The target was a phage repressor protein from Comamonadaceae, possibly a single domain of it.

Target sequence: MNTDFGKRLKEARKHAGLTQQQLARKVGIGQSTIAELERSGLGSSHVTAIAVACGVSPFWLADGKGSMLSEANTSPGPEMKGMYPLLSEVQAGRWTELCTGFQSSDAQDWRPSTKNLGPCGFMLRVRGRSMENPGGSPSFTEGMILHINPDIDPLPGHFVVVRRSATDETTFKRYLLIEGAPYLEAINPDWPKDEKYLKLMPGDAWCGVVVDASLGGLI

Starting binder: SDSDDEVDELMEEAIRIFRRVRAEMQKVSPDYDYKISVLREYMRILRELRENLEDDDDDDVKEVIRYIDFIMDYIRRRIAQLEEIIRRQ

All structures and binding effects here were computed, and would need experimental confirmation.

The first candidate changed Pro30 to Leu in a binder loop, where the proline made no steady contact. The binder bearing this mutation was predicted to outperform the starting design and became the parent sequence. Leucine lightly brushed target Tyr175, Leu177 and Gly180, so a little added hydrophobic contact, or a freer backbone, may have helped.

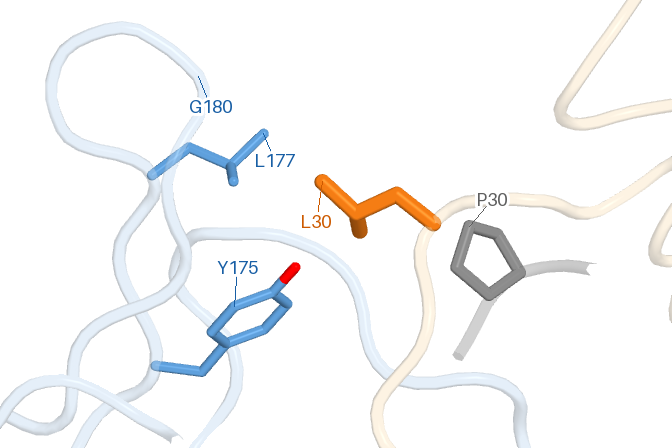
Pro30 to Leu near Tyr175, Leu177 and Gly180, with the old side chain gray, the new one orange and target residues blue. Throughout, dashed lines are the polar contacts of just the one model drawn; the text counts only contacts that most of the models share.

The next candidate combined Tyr67 to Phe and Leu82 to Phe in helix 3. Tyr67 had rested against target Pro76 and Phe102 and hydrogen-bonded to the Thr100 backbone, while Leu82 lay against target Asp153. Predicted binding deteriorated sharply versus the parent sequence. Phe82 still met Asp153, but Phe67 kept only Phe102. Losing the tyrosine hydroxyl was a plausible cause, though neither mutation was tested alone.

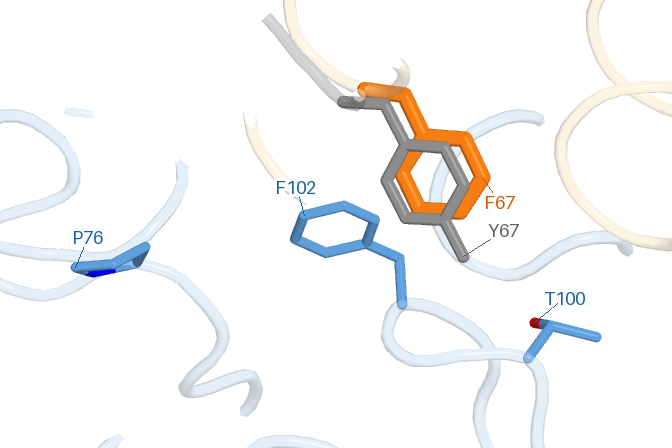
Tyr67 to Phe beside target Pro76, Thr100 and Phe102.

Phe70 to Ile replaced a helix 3 ring that sat against target Pro76 and Pro119. With isoleucine, the binder was predicted to hold the target less firmly. Ile70 made no lasting contact and the binder shifted, suggesting that a shorter, branched side chain could not replace a flat ring against the prolines.

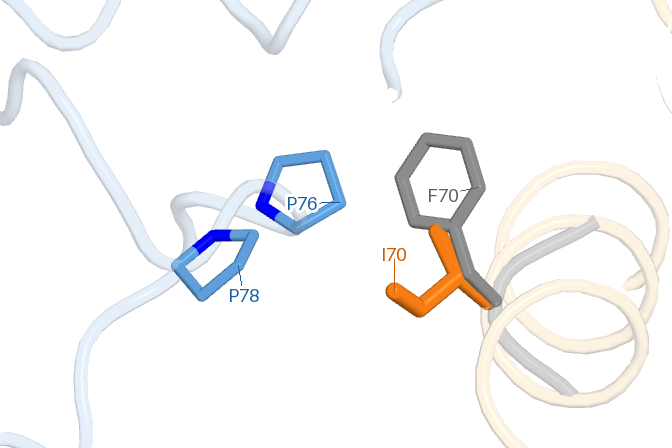
Phe70 to Ile near target Pro76 and Pro78, with the old binder overlaid on the new pose.

Met25, in helix 1, only grazed target Asp153 and Trp206. When it came to Met25 to Tyr, predicted binding stayed about where it was, and the mutation was not kept. Tyrosine lay against target Asp151 and Asp153 and hydrogen-bonded to both. Losses elsewhere, including binder Gln26's packing on target Thr96, may have offset the gains.

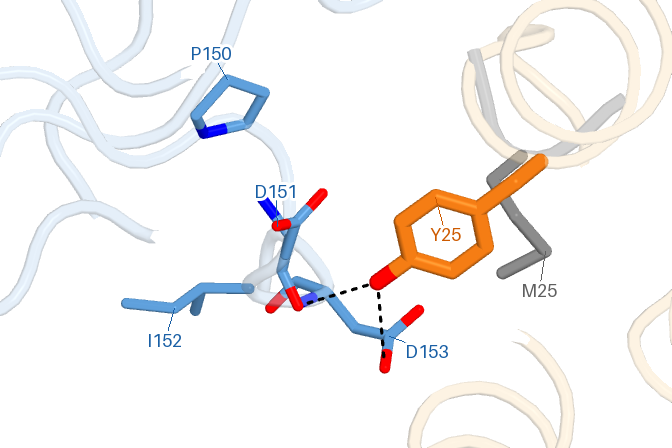
Met25 to Tyr beside target Asp151 and Asp153.

Glu63 to Asp and Arg78 to Lys came together in helix 3. Glu63 had no steady partner, whereas Arg78 packed against target Asp151, hydrogen-bonded to its backbone and formed salt bridges with Asp151 and Asp153. This candidate underperformed the parent sequence in the predictions. Asp63 stayed unengaged, and Lys78 lost the packing and salt bridge at Asp151. Arginine's broader charged group may have suited this acidic loop better, although its effect was not isolated.

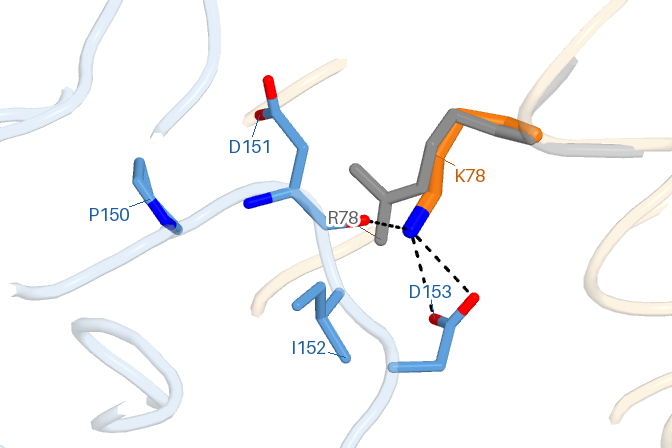
Arg78 to Lys beside target Asp151 and Asp153.

Tyr74 to Ser and Leu82 to Ala shortened helix 3 side chains. Tyr74 had leaned on and hydrogen-bonded to target Asp151, and Leu82 had met Asp153. Computed binding held steady, and the parent sequence was retained. Ser74 lost contact and Ala82 nearly did, but binder Lys35 and Gln81 gained polar interactions with target Asp153, perhaps compensating.

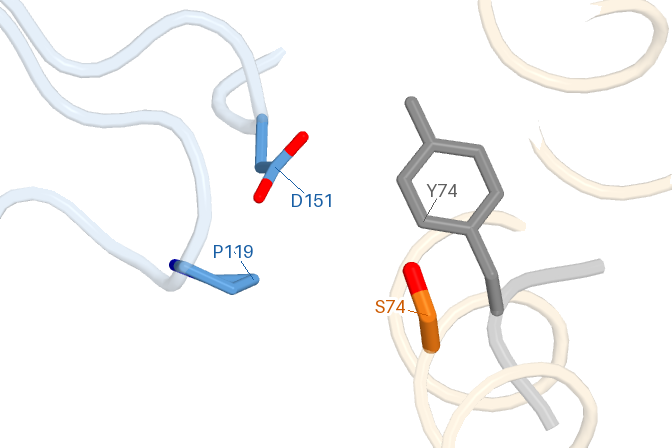
Tyr74 to Ser near target Pro119 and Asp151.

Met11 to Glu put a charge in helix 1 where methionine had touched target Phe102. With it, the binder was expected to hold the target about as firmly, and it was not adopted. The contact disappeared and the pose moved, so that packing seemed dispensable.

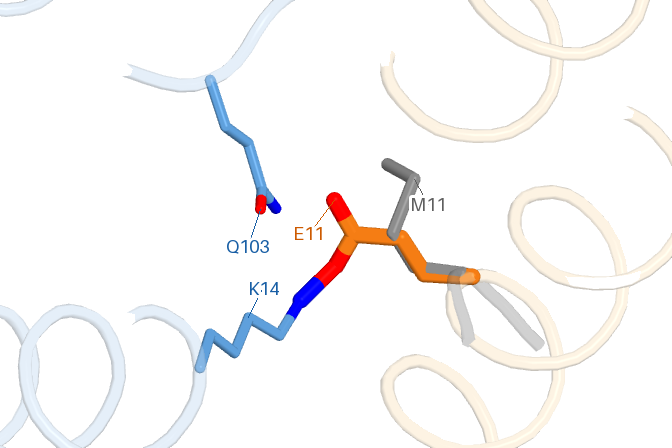
Met11 to Glu near target Lys14 and Gln103, with the old binder overlaid on the new pose.

Another candidate paired Val28 to Trp with Tyr74 to Lys. The loop valine had nestled among target Leu200, Asp204, Ala205 and Trp206, while Tyr74 engaged Asp151. For this pair, predicted binding got much worse, and no reliable bound structure emerged. Since position 74 had tolerated serine, crowding by tryptophan was the likelier explanation, but the lysine could not be excluded.

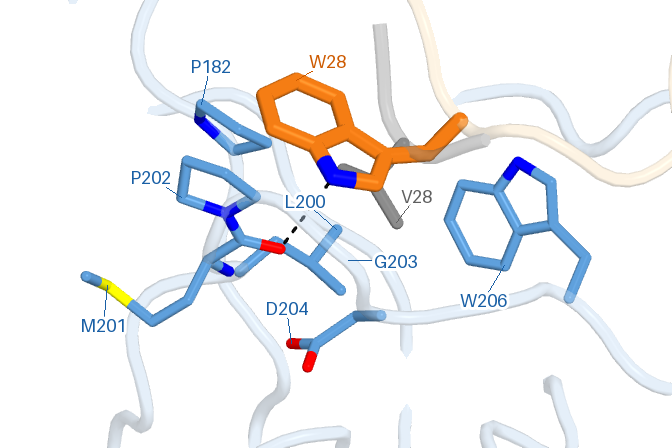
Val28 to Trp among target Leu200, Asp204 and Trp206.

Gln81 to Arg altered a helix 3 residue that just reached target Asp153. The binder bearing it was predicted to perform like the parent sequence, which stayed in place. Arg81 hydrogen-bonded to the target Asp151 backbone while binder Leu82 lost its contact with Asp153, possibly an even trade.

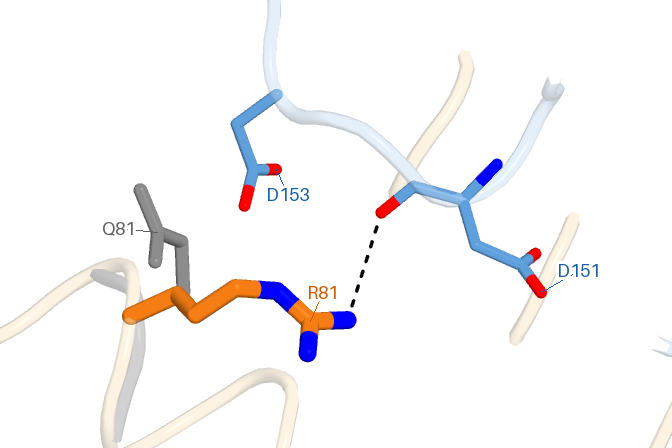
Gln81 to Arg near target Asp151 and Asp153, with the old binder overlaid on the new pose.

Ile85 to Trp enlarged a helix 3 side chain that rested on target Asp153 and Leu155. Modelled binding deteriorated versus the parent sequence. Tryptophan kept Leu155 but exchanged Asp153 for Pro156, perhaps because the large ring fitted poorly where isoleucine had sat.

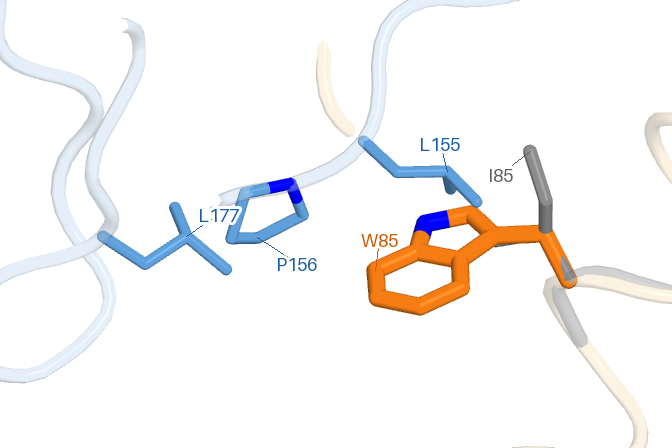
Ile85 to Trp near target Leu155, Pro156 and Leu177, with the old binder overlaid on the new pose.

Arg66 to Lys preserved the charge at a helix 3 position with no steady target contact. With lysine, the binder was predicted to hold the target just as firmly, and the mutation was left behind. Lys66 likewise found no partner.

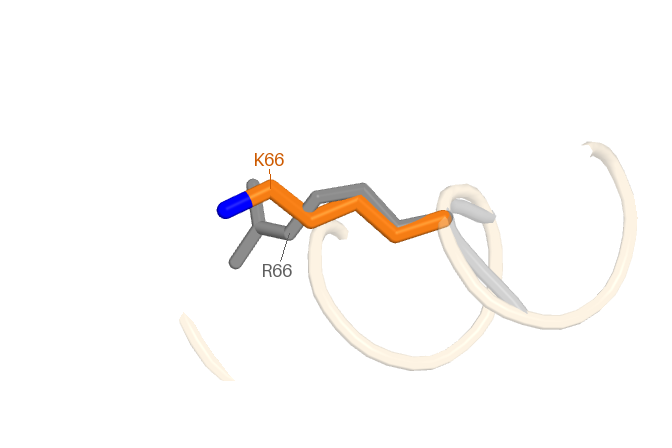
Arg66 to Lys, with the old binder overlaid on the new pose and no target residue near enough to draw.

Arg66 to Asp reversed the charge at the same unengaged position. Here predicted binding stayed where it was, as did the parent sequence. Aspartate made no stable contact either, suggesting that charge mattered little there.

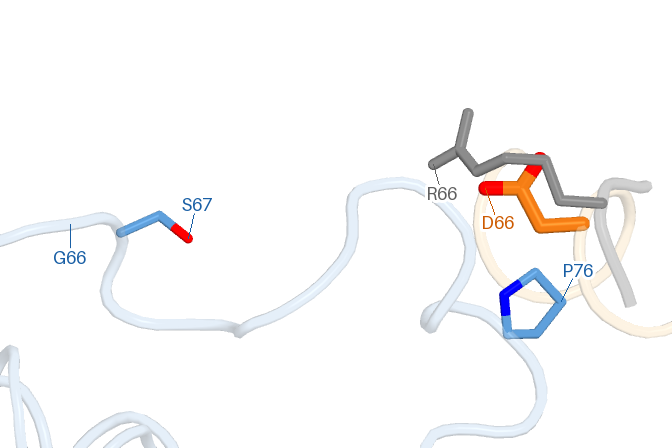
Arg66 to Asp near target Gly66, Ser67 and Pro76.

Phe18 to Tyr and Gln26 to Ser were combined in helix 1. Phe18 had rested on target Thr100, while Gln26 packed against and hydrogen-bonded to target Thr96 and Trp206. The binder bearing both was predicted to outperform the parent sequence and replaced it. Tyr18 touched target Cys120 as well as Thr100, and Ser26 kept only the backbone-to-backbone hydrogen bond with Trp206. Glutamine's side-chain contacts thus appeared expendable, but the contacts did not clearly explain the gain or assign it to either mutation.

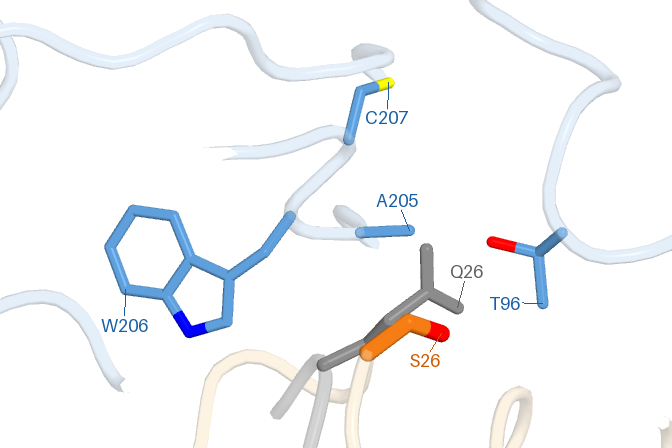
Gln26 to Ser near target Thr96, Ala205 and Trp206.

The following candidate carried Ala23 to Ile, Ser37 to Ala and Leu82 to Lys. Ala23 in helix 1 had skimmed target Thr96, Ser37 in helix 2 had no steady contact, and Leu82 lay against target Asp153. Predicted binding improved, and all three mutations entered the parent sequence. Ile23 settled against target Thr96 and Glu97, Ala37 remained unengaged, and Lys82 added a salt bridge to Asp153. Fuller packing and complementary charge could both have contributed.

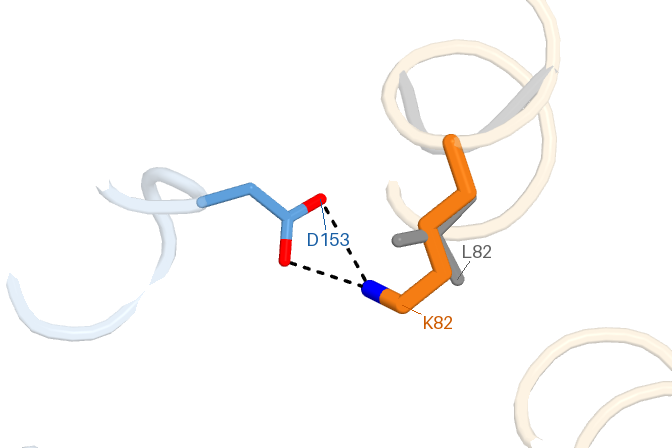
Leu82 to Lys beside target Asp153, with the old binder overlaid on the new pose.

Arg22 to Tyr replaced a helix 1 residue that hydrogen-bonded to the backbones of target Thr96 and Cys99 and packed against both and Cys120. With tyrosine, the binder was predicted to hold the target less firmly. The ring touched target Thr96, Cys120 and Pro150 but made no hydrogen bonds, and binder Ile23 and Tyr67 lost some packing. Arginine's ability to donate hydrogen bonds to backbone carbonyls probably mattered here.

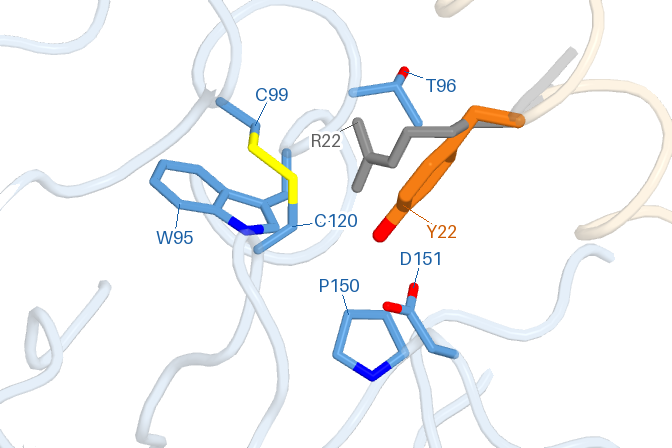
Arg22 to Tyr among target Thr96, Cys99, Cys120 and Pro150.

The best design carried Phe18 to Tyr, Ala23 to Ile, Gln26 to Ser, Pro30 to Leu, Ser37 to Ala and Leu82 to Lys. It was predicted to bind far better than the start, with a confidently modelled interface.

Final binder: SDSDDEVDELMEEAIRIYRRVRIEMSKVSLDYDYKIAVLREYMRILRELRENLEDDDDDDVKEVIRYIDFIMDYIRRRIAQKEEIIRRQ

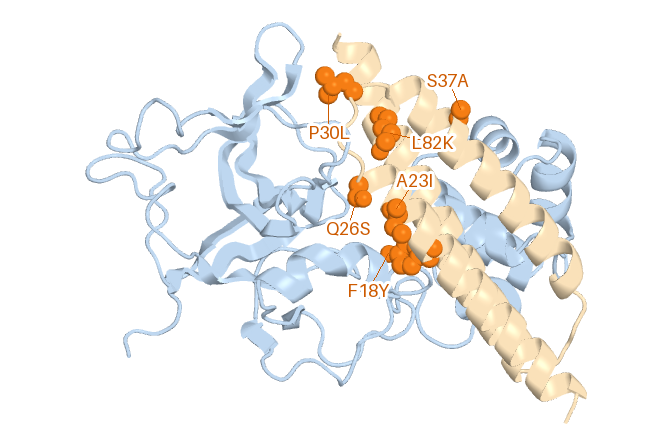
The final complex, with the target pale blue, the binder pale orange and the mutated side chains as orange spheres.

Against the target's Thr96 to Thr100 stretch, the predictions favored a hydrogen-bond donor, Arg22, flanked by packing from Tyr18 and Ile23. Around target Pro76, they favored the aromatic Phe70 and probably a hydroxyl-bearing Tyr67. The binder loop suited Leu30 and, apparently, a compact Val28 beside target Trp206. The acidic Asp151 and Asp153 of the target appeared to prefer basic partners, Arg78 and Lys82, with a medium-sized hydrophobe, Ile85, on neighboring Leu155. Binder positions 11, 25, 66 and 81 tolerated the changes tried. The predictions argued against tyrosine at 22, isoleucine at 70 and tryptophan at 85, and less certainly against tryptophan at 28.